# Designing an antibody against a DsrE family protein

An arginine extends from a strand of the target, a DsrE family protein from Alcanivoracaceae, offering both a charged tip and a hydrocarbon stem. The site also includes a proline-containing stretch and a helix with mixed polar and nonpolar side chains.

Target sequence: MNLLIARSAPARDTAVRDLADMALTLAAFAQPVTVLFSGAGVLSLLQDQHGDSELVEQLRNLPDFDIRCVAEAQAMTDQLGSDAPLIPVTPLSVSEVQALMHQATQVWGW

Starting antibody Fv: VH: EVQLQQSGPVLVKPGASVKMSCKASGYTFTDYAINWVKQSRGKSLEWLGLILPKDGSTTYNQKFRGKATLTVDKSSSTAYMELNSLTSEDSAVYYCARLDIIDFVLDYWGQGTLVTVSA VL: DIVMTQSHKFMSTSVGDRVSITCKASQDISFEVAWFQQKPGQSPKLLIYSASKRFTGVPDRFTGSGSGTDFTFTISSVQAEDLAVYYCQQTFSYPFTFGAGTKLELK

Structure prediction before any mutation:
Amino acid sequence: MNLLIARSAPARDTAVRDLADMALTLAAFAQPVTVLFSGAGVLSLLQDQHGDSELVEQLRNLPDFDIRCVAEAQAMTDQLGSDAPLIPVTPLSVSEVQALMHQATQVWGW
Amino acid sequence: EVQLQQSGPVLVKPGASVKMSCKASGYTFTDYAINWVKQSRGKSLEWLGLILPKDGSTTYNQKFRGKATLTVDKSSSTAYMELNSLTSEDSAVYYCARLDIIDFVLDYWGQGTLVTVSA
Amino acid sequence: DIVMTQSHKFMSTSVGDRVSITCKASQDISFEVAWFQQKPGQSPKLLIYSASKRFTGVPDRFTGSGSGTDFTFTISSVQAEDLAVYYCQQTFSYPFTFGAGTKLELK
Repeated sequence: MNLLIARSAPARDTAVRDLADMALTLAAFAQPVTVLFSGAGVLSLLQDQHGDSELVEQLRNLPDFDIRCVAEAQAMTDQLGSDAPLIPVTPLSVSEVQALMHQATQVWGW
Repeated sequence: EVQLQQSGPVLVKPGASVKMSCKASGYTFTDYAINWVKQSRGKSLEWLGLILPKDGSTTYNQKFRGKATLTVDKSSSTAYMELNSLTSEDSAVYYCARLDIIDFVLDYWGQGTLVTVSA
Repeated sequence: DIVMTQSHKFMSTSVGDRVSITCKASQDISFEVAWFQQKPGQSPKLLIYSASKRFTGVPDRFTGSGSGTDFTFTISSVQAEDLAVYYCQQTFSYPFTFGAGTKLELK
């Protein structure tokens, strides 16, 4: 399983878009992919992306291509509060994130 | 071969506690969470919670918080569930099951432990 | 909690027939659904995970489909040994929750 970790806020640079492109490419070649939204990367899950319709479309494609999307539960609480995330994501505890990283065959950070 | 071997059936009185075991074999015990599931006669399955053996961290269904306590012994590859203050509503079969966190699936189940609470 | 609703409590069928069992989630859970078979006196047995993937050793006649809120489990040609209760389960968020089950009976 390939674990792609989104750490950067979407407005800061192109890291999240590059991650989404990598995830979709790996999935197109039938590679197992999980995307973890970590820290400031959880800001990609806000409903309002300031009119960046291309980013929103890329993120919404992830579940459609069988890419599992997860996020740090504490970061979701801190950044999203009670608001629903832009795409369906599973909140994970610190221990669950560590278990996921341990079992991944490759880990990439963005 | 992955196996989860559960402790045998128990008959207990109301107000007592019971501790049951789930011994894992055939895989690296610390790599997978152990989940616990209750099935009362004629009822569906209810998830009670899970424990990650590596660090002992737990997540409980709020309905069972304070009722069930999950622990592990890494040296024996055994998970435990303790139920306290038993009532007739606790009479059920209790399963342990392994969670594959990559696919988020309960892939292998124990045979179940029957708990009967009788006056 | 996410409620998983199986609309049919029982379904009667004949050997060789195609049967579909439905499950509806109370919210969008992406593809995070599993299907289990439980025969009398046995523990649940995983058949389908991630909505459509067959677990190891599961015969080809068992398939799953759906995403979002509407999920379907299909047996393409029912066999006598398929008499069981079938449960859907969401694994999208804690607490994990199960449907009430659909019992498959032969006519």

All structures and effects described here are computed predictions rather than measurements. Numbering is sequential along each chain, and each candidate is compared with the parent sequence, the best design so far.

## Heavy-chain D100V/light-chain F92Y

The variant with heavy-chain D100V/light-chain F92Y is predicted to bind far worse. In the parent sequence, heavy-chain Asp100 grazes target Gln103, while light-chain Phe92 rests on target Pro88 and Val89 and makes a backbone hydrogen bond to target Thr90. The candidate has no reliable binding geometry, and neither substitution can be blamed alone.

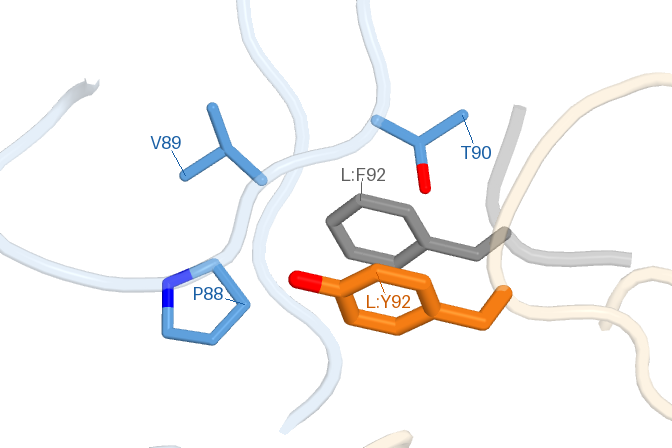
Light-chain F92Y is shown with the old side chain gray, the new one orange, and target Pro88, Val89 and Thr90 blue. Throughout, dashed lines are the polar contacts of just the one model drawn; the text follows the consensus of the predictions, so the two can differ.

## Heavy-chain D55N

Modeling suggests that heavy-chain D55N greatly loosens binding. Asp55, in CDR-H2, hydrogen-bonds to target Ser95, whereas the asparagine version cannot be placed with confidence. The two side chains are similar in size, so the charge or the second acceptor oxygen may matter.

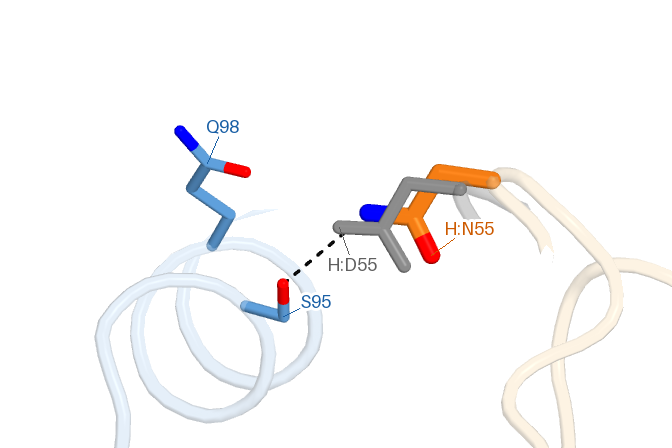
Heavy-chain D55N appears with target Ser95 and Gln98.

## Heavy-chain F104M

When you put heavy-chain F104M into the binder, predicted affinity rises. The CDR-H3 phenylalanine lies against target Arg68, Thr90 and Leu92, and methionine keeps only Arg68. However, light-chain Asp28 now meets target Pro88, and light-chain Glu32 adds packing to its salt bridge with target Arg68. A flexible side chain may let the light chain settle closer. This candidate becomes the parent sequence.

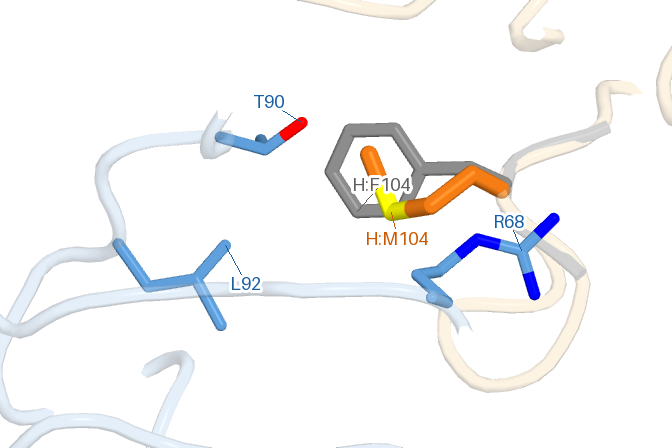
Heavy-chain F104M appears with target Arg68, Thr90 and Leu92.

## Heavy-chain M104T/light-chain F92T

Per the model, heavy-chain M104T/light-chain F92T probably lowers affinity sharply. No dependable complex emerges. Short, branched threonines may be unable to replace methionine against target Arg68 or phenylalanine against target Pro88 and Val89, though this pair cannot separate the two effects.

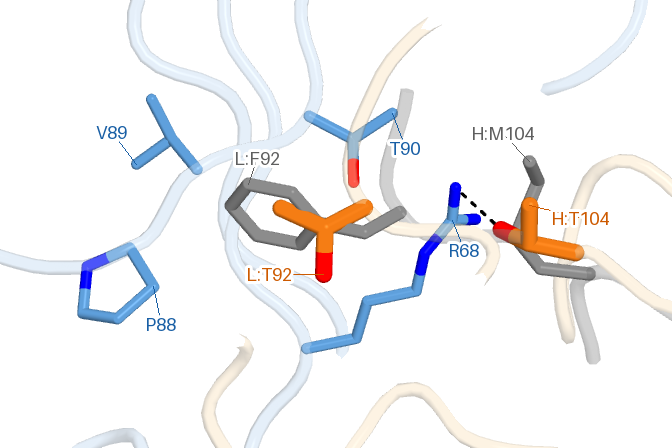
Heavy-chain M104T/light-chain F92T appears with target Arg68, Pro88, Val89 and Thr90.

## Heavy-chain M104F/light-chain E32L

The heavy-chain M104F/light-chain E32L variant is expected to bind worse. Phenylalanine regains target Leu92, and heavy-chain Ile101 reaches target Ala99. But leucine cannot keep the glutamate's salt bridge to target Arg68, light-chain Ser50 loses its hydrogen bond to that arginine, and light-chain Asp28 leaves target Pro88. Since phenylalanine already fares worse than methionine here, the salt bridge's own share is uncertain.

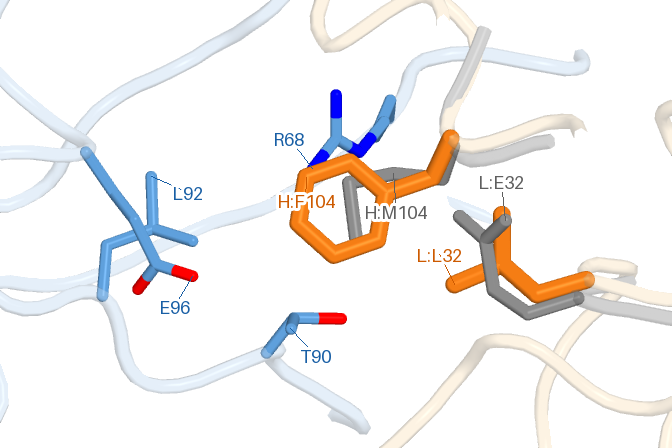
Heavy-chain M104F/light-chain E32L appears with target Arg68, Thr90, Leu92 and Glu96.

## Light-chain S50N

The modeled complex suggests that light-chain S50N loosens binding. Serine in CDR-L2 hydrogen-bonds to target Arg68, but asparagine finds no lasting contact, and light-chain Asp28 slips off target Pro88. The larger amide probably has the wrong geometry to replace the hydroxyl.

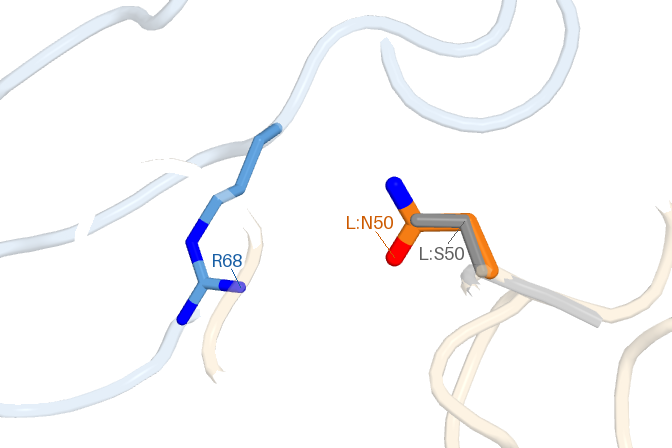
Light-chain S50N appears with target Arg68.

## Heavy-chain S57P/light-chain E32D

With heavy-chain S57P/light-chain E32D, computed affinity falls steeply, and the binder's placement becomes uncertain. Proline removes the serine that hydrogen-bonds to target Ser95 and constrains the backbone. Aspartate keeps the glutamate's charge but has less reach toward target Arg68. Either change could be responsible.

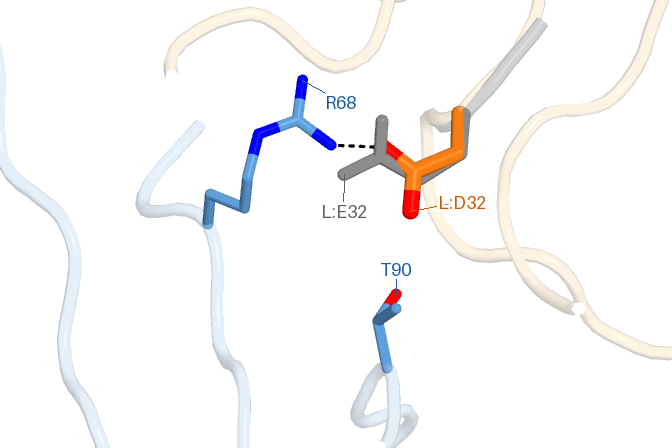
Light-chain E32D appears with target Arg68 and Thr90.

## Heavy-chain I101A

According to the model, heavy-chain I101A probably lowers affinity a great deal. The CDR-H3 isoleucine covers Glu96 and Leu100 on the target helix, while alanine yields no credible docking. A lone methyl group likely leaves too much of that surface uncovered.

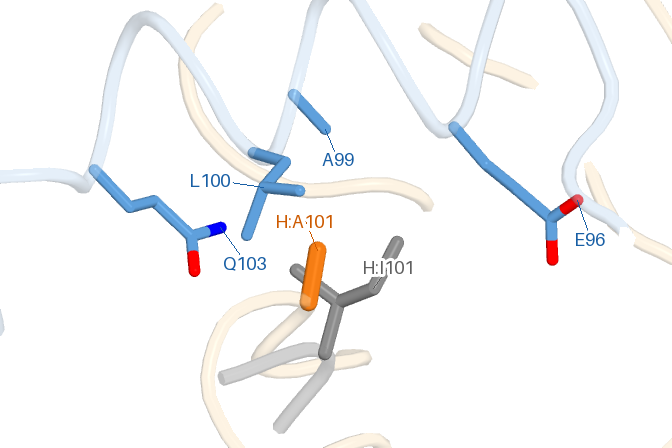
Heavy-chain I101A appears with target Glu96, Ala99, Leu100 and Gln103.

## Light-chain D28M/F31Q

The light-chain D28M/F31Q variant is predicted to bind far worse, with no trustworthy arrangement on the target. In the parent's CDR-L1, Asp28 touches target Pro88 and Phe31 spans target Asp66, Ile67 and Arg68. Losing the broad aromatic face is a plausible cause, but neither substitution is tested alone.

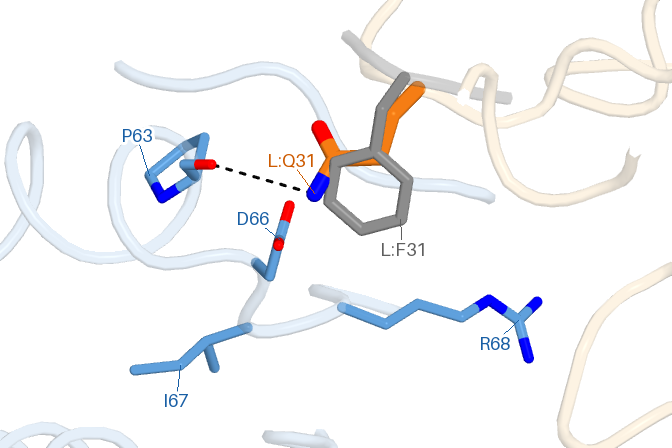
Light-chain F31Q appears with target Pro63, Asp66, Ile67 and Arg68.

## Heavy-chain D100T

Modeling suggests that heavy-chain D100T loosens binding severely, leaving no well-defined complex. Asp100 has no stable contact with the target, so contacts do not explain the result. It may help shape CDR-H3, which would also fit the poor showing of the candidate carrying valine there.

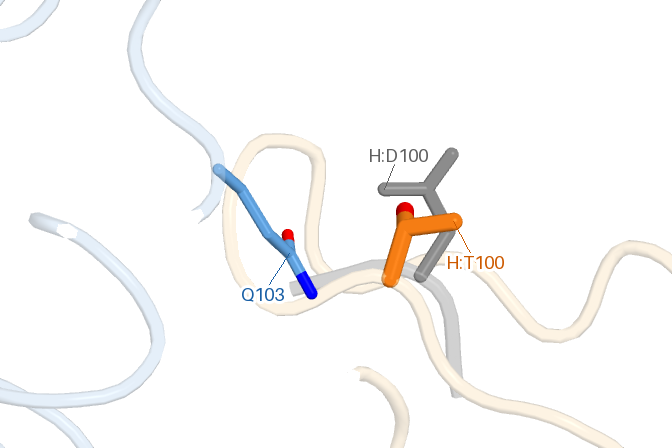
Heavy-chain D100T appears with target Gln103.

## Light-chain S93L

When light-chain S93L enters the binder, predicted affinity rises. Serine in CDR-L3 only brushes target Pro91, whereas leucine sits against its ring. This nonpolar contact apparently outweighs the loss of packing between light-chain Asp28 and target Pro88. The substitution joins heavy-chain F104M in the parent sequence.

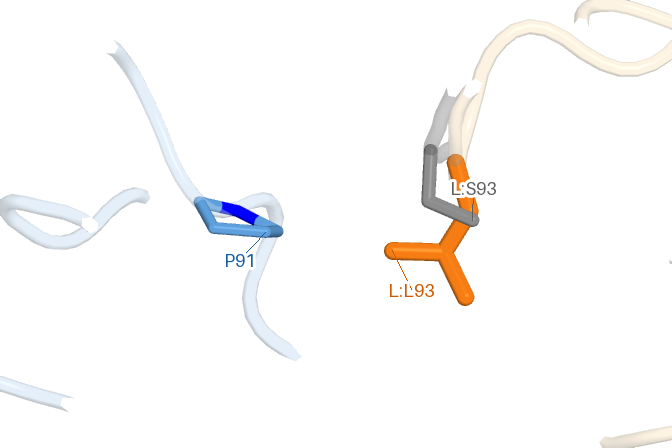
Light-chain S93L appears with target Pro91.

## Heavy-chain L52Q

Per the model, heavy-chain L52Q probably leaves affinity about the same. Leucine in CDR-H2 leans on target Ser95, while glutamine only skims target Ser95 and Glu96, so this packing seems to contribute little. The parent sequence keeps leucine.

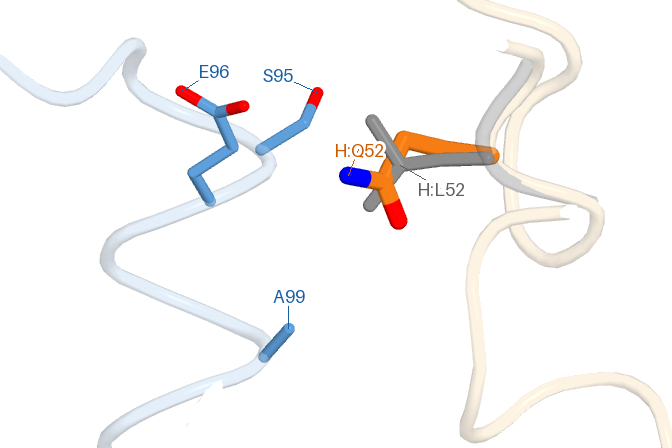
Heavy-chain L52Q appears with target Ser95, Glu96 and Ala99.

## Heavy-chain I102V/light-chain F92L

The heavy-chain I102V/light-chain F92L variant is predicted to bind far better. Valine, like isoleucine, contacts target Met1 and Gln103 and makes a backbone hydrogen bond to target Arg68. Leucine, like phenylalanine, covers target Pro88 and Val89 and keeps the backbone bond to target Thr90.

The unchanged contacts do not explain the gain. Smaller nonpolar side chains may fit more comfortably, but neither can take the credit alone. Both enter the parent sequence.

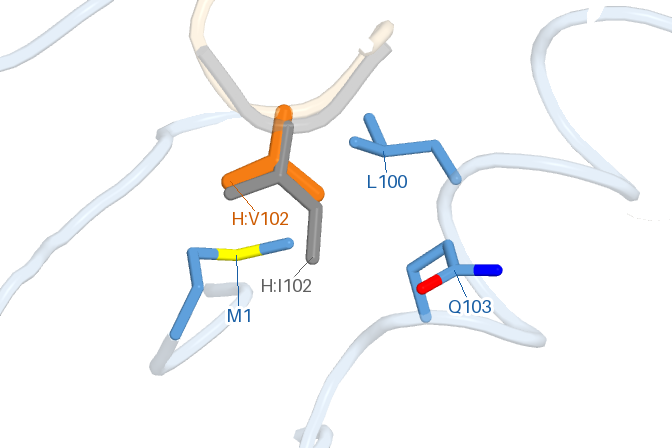
Heavy-chain I102V appears with target Met1, Leu100 and Gln103.

## Light-chain L92T

The modeled complex suggests that light-chain L92T greatly loosens binding. The backbone bond to target Thr90 survives, but the side chain no longer covers target Pro88 and Val89. Light-chain Asp28 returns to that proline without rescuing the result, which implies that nonpolar packing from position 92 matters.

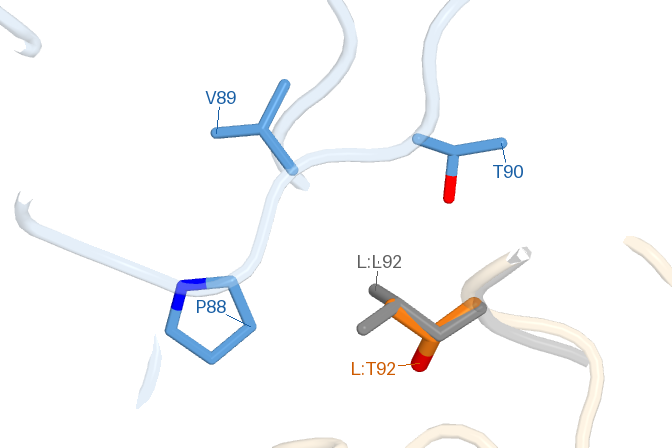
Light-chain L92T appears with target Pro88, Val89 and Thr90.

## Light-chain D28I

With light-chain D28I in the binder, computed affinity roughly holds. Both side chains merely graze target Pro88, suggesting a tolerant position at the rim of the interface. The parent sequence keeps aspartate.

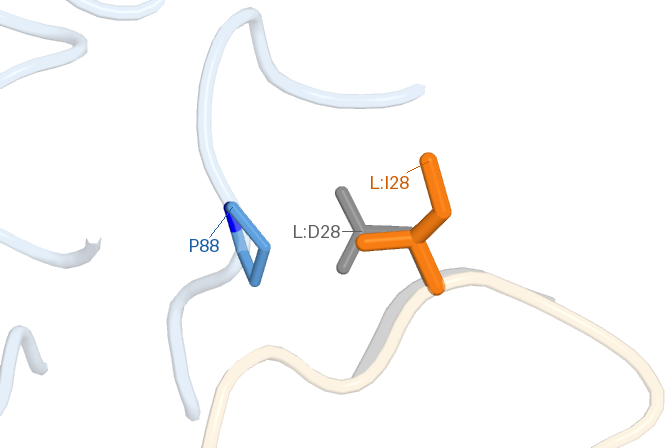
Light-chain D28I appears with target Pro88.

## Light-chain L92Y

In the model, light-chain L92Y probably lowers affinity sharply. Tyrosine retains leucine's contacts with target Pro88, Val89 and Thr90 and even adds a hydrogen bond to the Val89 backbone, so lost contacts are not the explanation. Its bulk, or the cost of stripping water from its hydroxyl, may outweigh the extra bond.

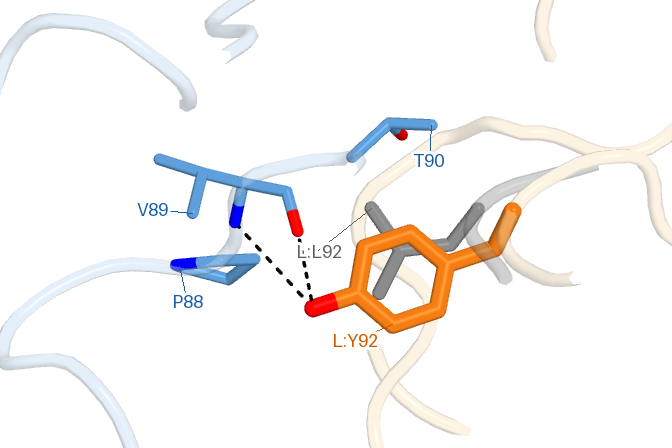
Light-chain L92Y appears with target Pro88, Val89 and Thr90.

## Light-chain S50H/Y94L

The light-chain S50H/Y94L variant is expected to bind worse. Histidine loses the serine's hydrogen bond to target Arg68, and leucine loses the tyrosine's hydrogen bond and packing with target Glu96. Heavy-chain Ile101 also releases target Leu100, and heavy-chain Asp103 loses its backbone bond to target Arg68. The disturbance thus seems to spread into CDR-H3, though either substitution could start it.

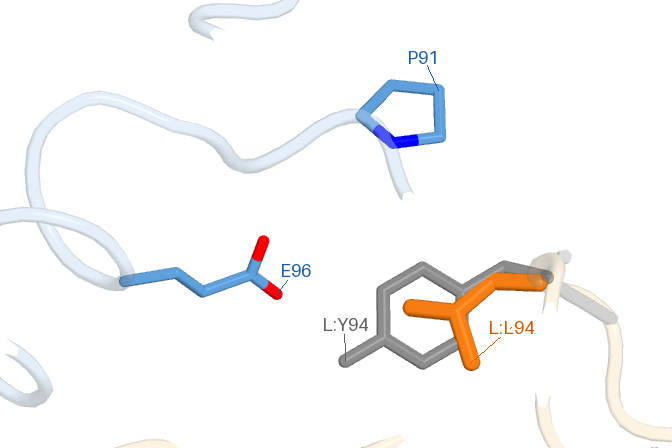
Light-chain Y94L appears with target Pro91 and Glu96.

## Heavy-chain I102V/F104M with light-chain F92L/S93L

The best design carries these four substitutions. It is predicted to bind far better than the starting antibody, through a confidently modeled interface.

Final sequence: VH: EVQLQQSGPVLVKPGASVKMSCKASGYTFTDYAINWVKQSRGKSLEWLGLILPKDGSTTYNQKFRGKATLTVDKSSSTAYMELNSLTSEDSAVYYCARLDIVDMVLDYWGQGTLVTVSA VL: DIVMTQSHKFMSTSVGDRVSITCKASQDISFEVAWFQQKPGQSPKLLIYSASKRFTGVPDRFTGSGSGTDFTFTISSVQAEDLAVYYCQQTLLYPFTFGAGTKLELK

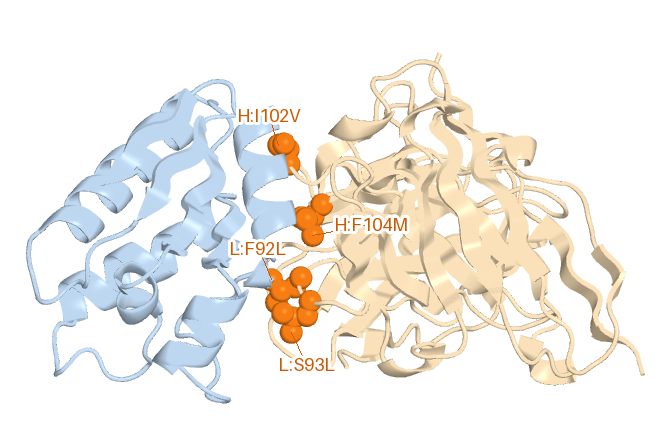
The final complex shows the target in pale blue and the binder in pale orange, with side chains that differ from the start as orange spheres.

## What this target wants from a binder

The predictions favor surrounding target Arg68. Light-chain Glu32 supplies opposite charge, light-chain Ser50 a small hydroxyl, and heavy-chain Met104 flexible packing, supported by the ring of light-chain Phe31 and the CDR-H3 backbone. The evidence for Glu32 and Phe31 comes only from paired substitutions.

Along target Pro88 to Pro91, they favor leucines at light-chain positions 92 and 93. Against the target helix, they favor a substantial nonpolar side chain at heavy-chain 101 and aspartate at heavy-chain 55. Heavy-chain Val102 and Ser57 and light-chain Tyr94 also belong to the preferred interface, although their separate contributions are untested.

The predictions argue against threonine or tyrosine at light-chain 92, asparagine at light-chain 50 or heavy-chain 55, and alanine at heavy-chain 101. They also favor keeping heavy-chain Asp100, despite its scant contact with the target. Heavy-chain 52 and light-chain 28 appear to leave more room for variation.